Q: What surface does the nanobody cover on this target, a plasmid stabilization protein from Sphingomonadales?

A: A strand near the N-terminus and the helices beside it. Every structure, gain and loss described here is computed rather than measured.

Q: The target is: MGYRIVVTPEARDQLDAIYDYIAYAATPDIARQFTDGIVDRLAMLTDYPRTGSPRHDLRPGLRTLAYRRRVTIAFMVEEAAVVVIGFYYGGQDFETMLRDEQS

The starting nanobody, numbered sequentially, is: EVQLVESGGGLVQPGGSLTLSCAASGFTFSTYVMAWYRQAPGKKRELVAGIFRDGGTYYADSVKGRFTISRDNAKNSVYLQMNSLRAEDTAVYYCAADKANILAGSNFDYWGQGTLVTVSS

Here is the predicted structure of the unmutated complex.
Amino acid sequence: MGYRIVVTPEARDQLDAIYDYIAYAATPDIARQFTDGIVDRLAMLTDYPRTGSPRHDLRPGLRTLAYRRRVTIAFMVEEAAVVVIGFYYGGQDFETMLRDEQS
Amino acid sequence: EVQLVESGGGLVQPGGSLTLSCAASGFTFSTYVMAWYRQAPGKKRELVAGIFRDGGTYYADSVKGRFTISRDNAKNSVYLQMNSLRAEDTAVYYCAADKANILAGSNFDYWGQGTLVTVSS
Repeated sequence: MGYRIVVTPEARDQLDAIYDYIAYAATPDIARQFTDGIVDRLAMLTDYPRTGSPRHDLRPGLRTLAYRRRVTIAFMVEEAAVVVIGFYYGGQDFETMLRDEQS
Repeated sequence: EVQLVESGGGLVQPGGSLTLSCAASGFTFSTYVMAWYRQAPGKKRELVAGIFRDGGTYYADSVKGRFTISRDNAKNSVYLQMNSLRAEDTAVYYCAADKANILAGSNFDYWGQGTLVTVSS
């Protein structure tokens, strides 16, 4: 219901890294289309914030959503916002990266 | 055609103040997120502040309490009030706009050409 989408600085860096990887491995046009698709997927969280899979096993309150089976989008739902905390490209061990050993 | 034109950059002493402006045309300004990015020599471009279509704001930790972003939909303009300027604020400042209303990454729809801010004693 009209949630604001907030992307953390670390997540913004990860999205830019995905762009850079695809632009190098393929072309800048392909990278732009792919990352634009990720941003479009994030926009659905404005109205459907509790989509994807809850992953409380990794971190309290964590949810994940796949984009084209190549990117895992990690996010948390707050009162008026969805906070995107990471983007993990297919070969990354995102479960290890997201597990908070201090929690 | 879409244009974002920044102005207000210049040379200022540490502790000083400066107001940046960005005039927009060629798109429906009120429905876009607007942002200021900056790029210092030898560094990656970084998000400084953003303002969503509903007026909500975001600030990088390095500028919180010193910078204020605002928008005027009637004038198709976004502003960055910069107070308590420091040498590390020296950079080219870019206005950016995106239709998704999300401050995600550096892949915004439209960018200005930038305005230089130099903070030196």

Which way does affinity move with asparagine in place of its Ala104, in CDR3?

A: Upward, by prediction. Alanine only grazes the target, whereas asparagine hydrogen-bonds to the target's Val7 backbone and rests against Val7 and Arg12. The binder shifts, its Tyr58 leaving target Arg12 for Val6. This becomes the template, the best design so far, on which mutations are made.

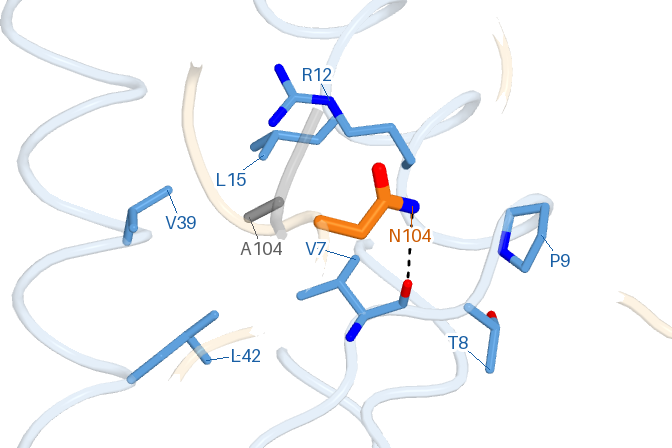
Asparagine (orange) in place of Ala104 (gray), with target Val7 and Arg12 (blue). Only one of the repeated predictions is pictured each time, with dashes for its possible hydrogen bonds; some don't hold up in repeat predictions, and the text doesn't count them.

Q: Does isoleucine in place of Asn101, also in CDR3, bind more tightly or more loosely?

A: Far more loosely, as modelled. Asparagine hydrogen-bonds to the backbone of target Tyr3 and Ile5. Isoleucine's side chain cannot form hydrogen bonds, which may explain why no reliable pose emerges.

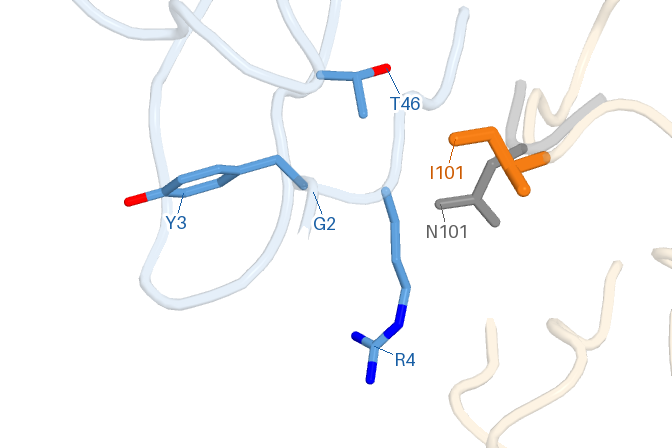
Isoleucine in place of Asn101, overlaid near target Tyr3 and Arg4.

Q: Would leucine in place of Asn104 lose grip?

A: Yes, the predicted grip loosens greatly, and the placement becomes uncertain. Leucine is similar in size but lacks the amide, suggesting that the bond to target Val7 matters.

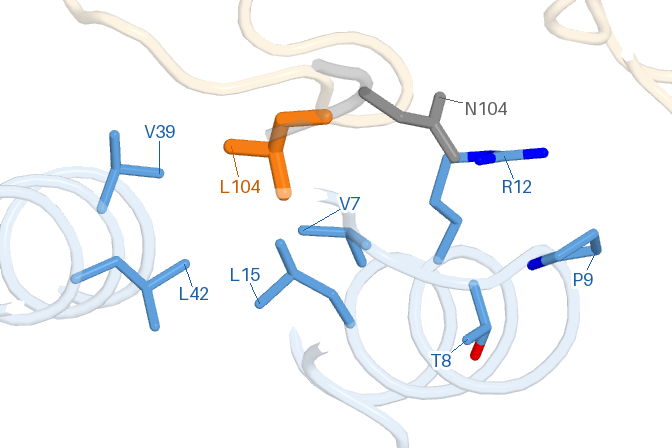
Leucine in place of Asn104, with target Val7 and Arg12.

Q: Is asparagine in place of Leu103 neutral?

A: No, it is computed to be very detrimental, leaving no dependable pose. Leu103 pairs its backbone with target Ile5 and Val7, and asparagine may hold that strand shape less readily.

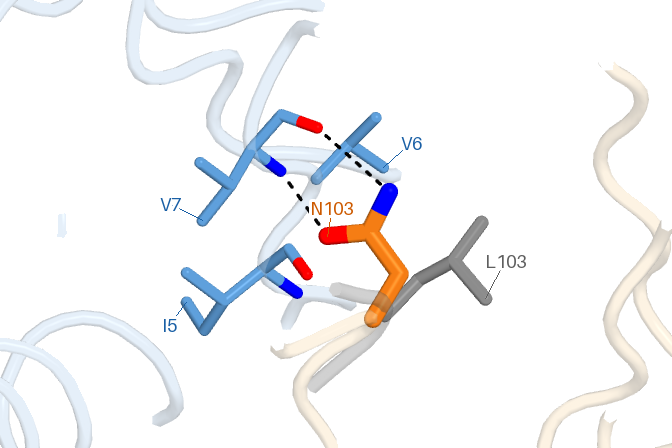
Asparagine in place of Leu103, with target Ile5, Val6 and Val7.

Q: Which binds more tightly, the template or a variant with valine in place of both Phe29 and Gly105, and glutamine in place of Ser106?

A: The variant, by prediction, so it becomes the template. Position 105 trades a backbone bond to target Arg12 for hydrophobic contact with target Val39, and Gln106 settles against that arginine. Position 29, in CDR1, makes no lasting contact. This round alone cannot apportion the credit.

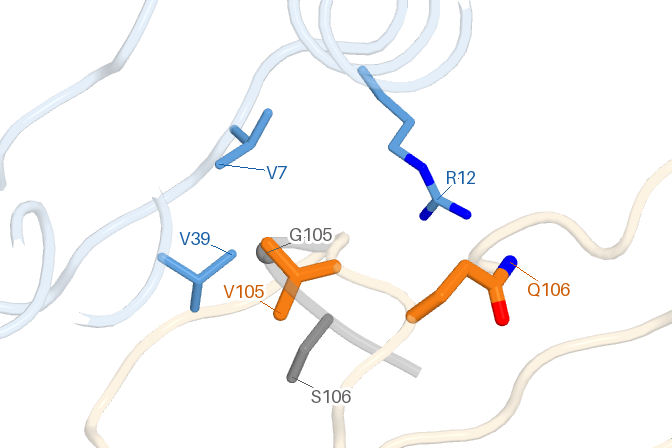
Valine and glutamine in place of Gly105 and Ser106, with target Arg12 and Val39.

Q: Where does affinity go with proline in place of Gln106?

A: Sharply downward in the model. The binder docks differently, with position 106 leaving target Arg12 for Leu42 and Ala43. Proline's rigidity may redirect the loop in this sequence.

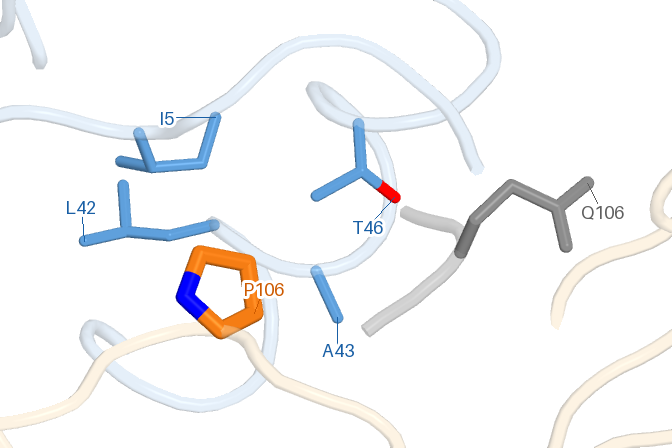
Proline in place of Gln106, binders superimposed, with target Leu42 and Ala43.

Q: Is binding tighter or looser with serine in place of both Thr31 and Asp98, plus proline in place of Gln106?

A: Looser, by prediction. The pose shifts, putting proline against target Val39, Asp40 and Ala43 instead of Arg12. Binder positions 31 and 98 make no steady contact before or after.

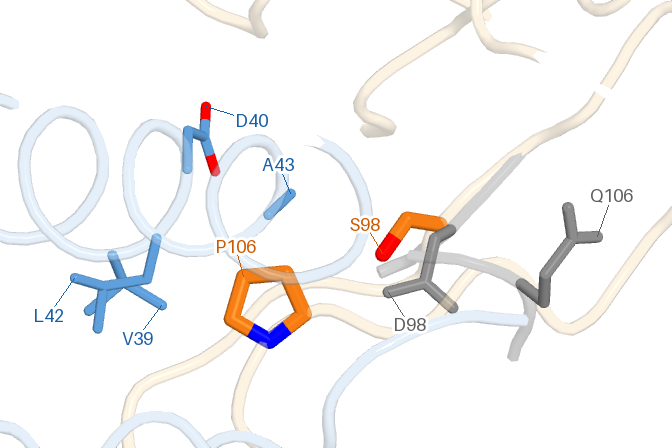
Proline and serine in place of Gln106 and Asp98, binders superimposed, with target Val39 and Asp40.

Q: Would serine in place of Gln106 loosen the grip?

A: Yes, the modelled grip loosens. The shorter serine scarcely reaches target Arg12, suggesting that glutamine's contact there helps.

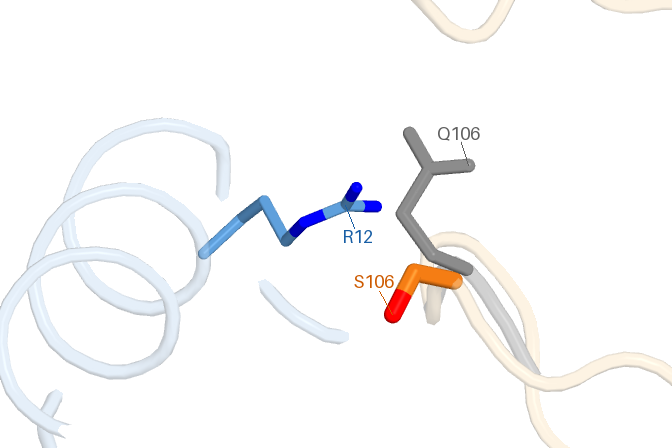
Serine in place of Gln106, with target Arg12.

Q: Is it neutral to combine leucine in place of Arg53, serine in place of Asp98 and proline in place of Gln106?

A: No, it is predicted to be beneficial, and all three enter the template. Proline now lies against target Arg12 and Leu15. Arg53, in CDR2, only brushes target Thr46, and neither Leu53 nor Ser98 keeps a contact. Proline's effect evidently depends on the surrounding sequence, though the contacts do not explain how.

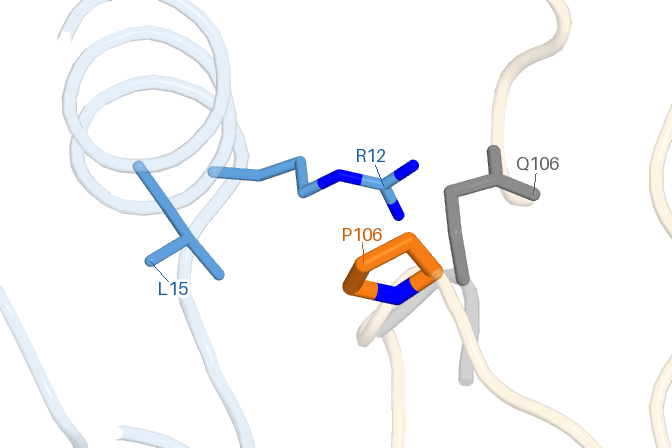
Proline in place of Gln106, with target Arg12 and Leu15.

Q: Which holds better, this template or one with leucine in place of Asn101?

A: The template, by a wide computed margin. Leucine loses the hydrogen bonds to target Tyr3 and Ile5, and a new contact between binder Asp54 and target Met1 apparently cannot compensate.

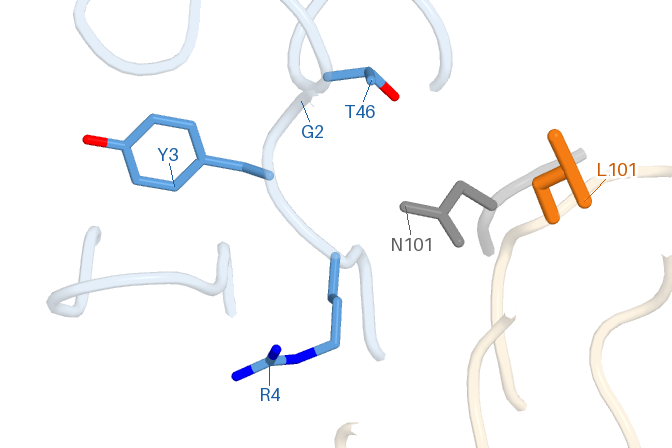
Leucine in place of Asn101, with target Tyr3 and Arg4.

Q: How does affinity move with tryptophan in place of Asp54, valine in place of Asn104 and histidine in place of Pro106?

A: Steeply downward, by prediction, with no trustworthy pose. The original residues supply, respectively, a salt bridge to target Arg4, the Val7 bond and contact with Arg12 and Leu15. Any of these losses could contribute.

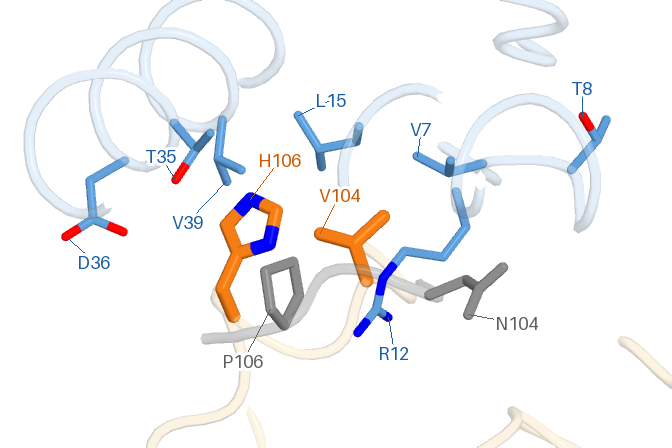
Valine and histidine in place of Asn104 and Pro106, overlaid near target Val7 and Arg12.

Q: Does tryptophan in place of Asn104 tighten or loosen binding?

A: It loosens predicted binding greatly, and docking becomes unreliable. The bulky ring probably cannot reproduce asparagine's bond to target Val7.

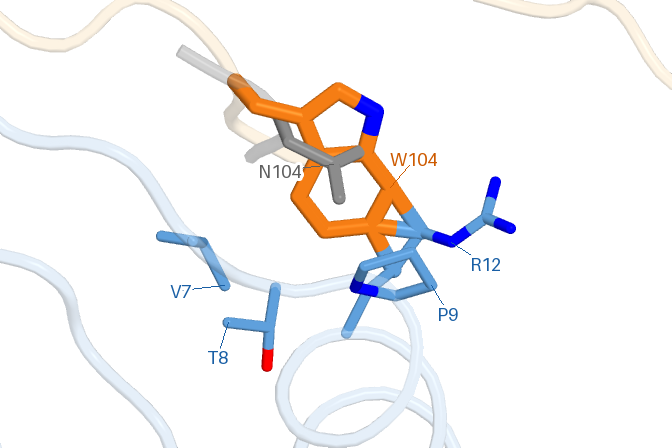
Tryptophan in place of Asn104, with target Val7 and Pro9.

Q: Would grip suffer with leucine in place of Phe52, tryptophan in place of Ile102 and serine in place of Asn104?

A: Yes, severely in the model, which finds no convincing pose. Phe52 covers target Arg4 and Val6, while Ile102 nestles among target Ile5, Leu42 and Ala43. With Asn104 also changed, no single mutation can be blamed.

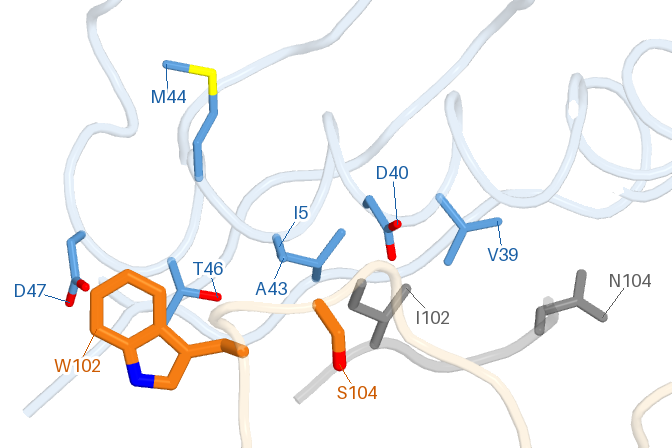
Tryptophan and serine in place of Ile102 and Asn104, overlaid near target Ile5 and Ala43.

Q: Is glutamine in place of Leu103 a neutral mutation?

A: No, it is predicted to be very harmful. Pairing with target Ile5 and Val7 disappears, and the binder sits differently, its glutamine just grazing target Arg12. The side chain seems to matter even where the backbone makes the bonds.

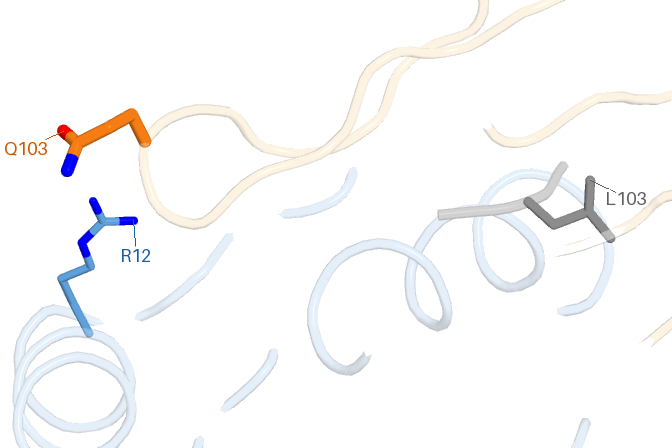
Glutamine in place of Leu103, binders superimposed, with target Arg12.

Q: Between the template and alanine in place of Asn104, which binds more tightly?

A: The template, by far, as computed. Restoring the starting residue leaves no reliable pose, so the later mutations apparently cannot replace asparagine's hold on target Val7.

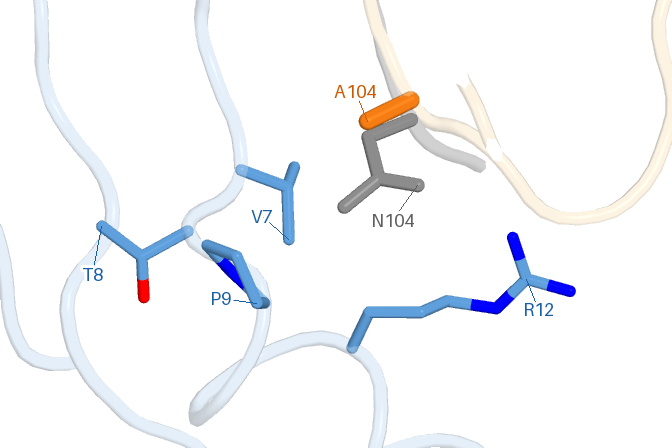
Alanine in place of Asn104, with target Val7 and Arg12.

Q: Which way does affinity go with isoleucine in place of Asp54, phenylalanine in place of Leu103 and glutamate in place of Pro106?

A: Far downward, by prediction. The salt bridge and the pairing at 103 give way to another pose: Ile54 meets target Val39, Leu42 and Ala43, Phe103 meets target Arg12 and Asp16, and Glu106 has no steady partner. Their effects cannot be separated.

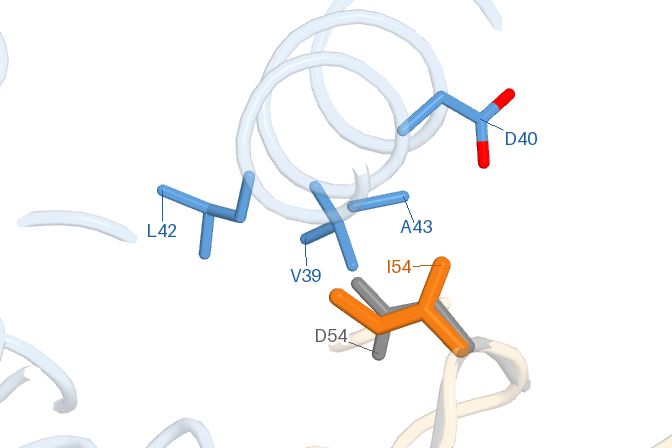
Isoleucine in place of Asp54, binders superimposed, with target Val39 and Leu42.

Q: Is glutamate in place of Asn104 tighter or looser?

A: Much looser in the model, with no settled placement. Polarity alone seems insufficient: glutamate is longer, and its charged side chain cannot donate a hydrogen bond to target Val7.

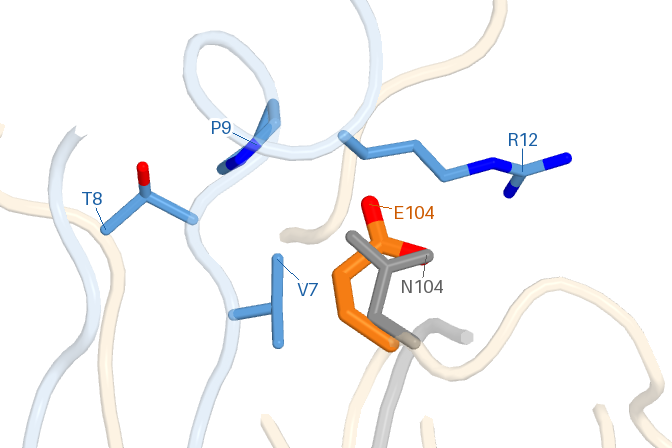
Glutamate in place of Asn104, with target Val7 and Arg12.

Q: Would alanine in place of Val105 lose grip?

A: Yes, the expected grip weakens. Position 105 loses contact with target Val39. Binder Pro106 picks that contact up, and positions 104 and 105 gain backbone bonds to target Arg12, seemingly without making up the loss.

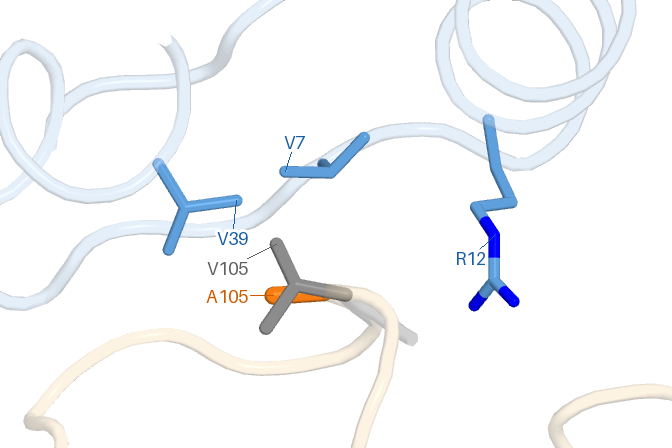
Alanine in place of Val105, with target Arg12 and Val39.

Q: Is glycine in place of Val105 neutral?

A: No, it is predicted to be detrimental. The same exchange occurs, and Ile102 and Pro106 also lose target Ala43 and Arg12, respectively. Both rounds suggest that valine's hydrophobic bulk outweighs those backbone bonds.

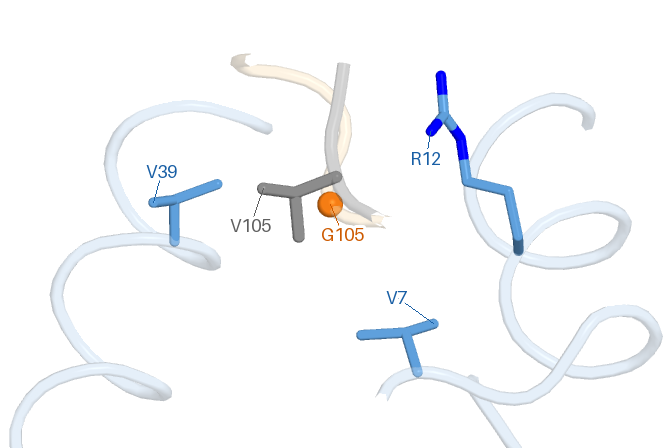
Glycine in place of Val105, with target Arg12 and Val39.

Q: Which design is best overall?

A: The template carrying Val29, Leu53, Ser98, Asn104, Val105 and Pro106. It has a confidently modelled interface and is predicted to bind far better than the start: EVQLVESGGGLVQPGGSLTLSCAASGFTVSTYVMAWYRQAPGKKRELVAGIFLDGGTYYADSVKGRFTISRDNAKNSVYLQMNSLRAEDTAVYYCAASKANILNVPNFDYWGQGTLVTVSS

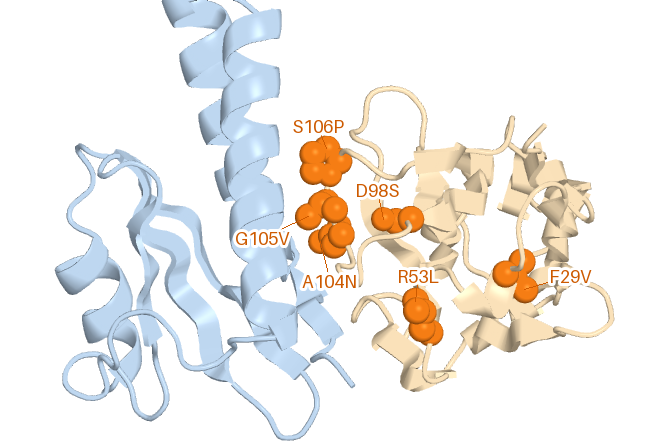
The final complex, with the target pale blue, the binder pale orange and mutated side chains as orange spheres.

Q: What does this target want from a binder?

A: The predictions favor a CDR3 that pairs with the target's strand: Asn101 bonding to target Tyr3 and Ile5, Leu103 to target Ile5 and Val7, and Asn104 to target Val7. They also favor nonpolar side chains against the helices, with Ile102 on target Leu42 and Ala43, and Val105 on target Val39. Position 106 does best against target Arg12, as glutamine or, in the right sequence context, proline.

Around this core, aromatic Phe52 and Tyr58 cover target Val6, acidic Asp54 pairs with target Arg4, and Asn107 bonds to target Asp36, although these, like Ile102, are never mutated alone. The predictions argue against hydrophobic replacements at 101, polar ones at 103, smaller ones at 105, and giving up the asparagine at 104.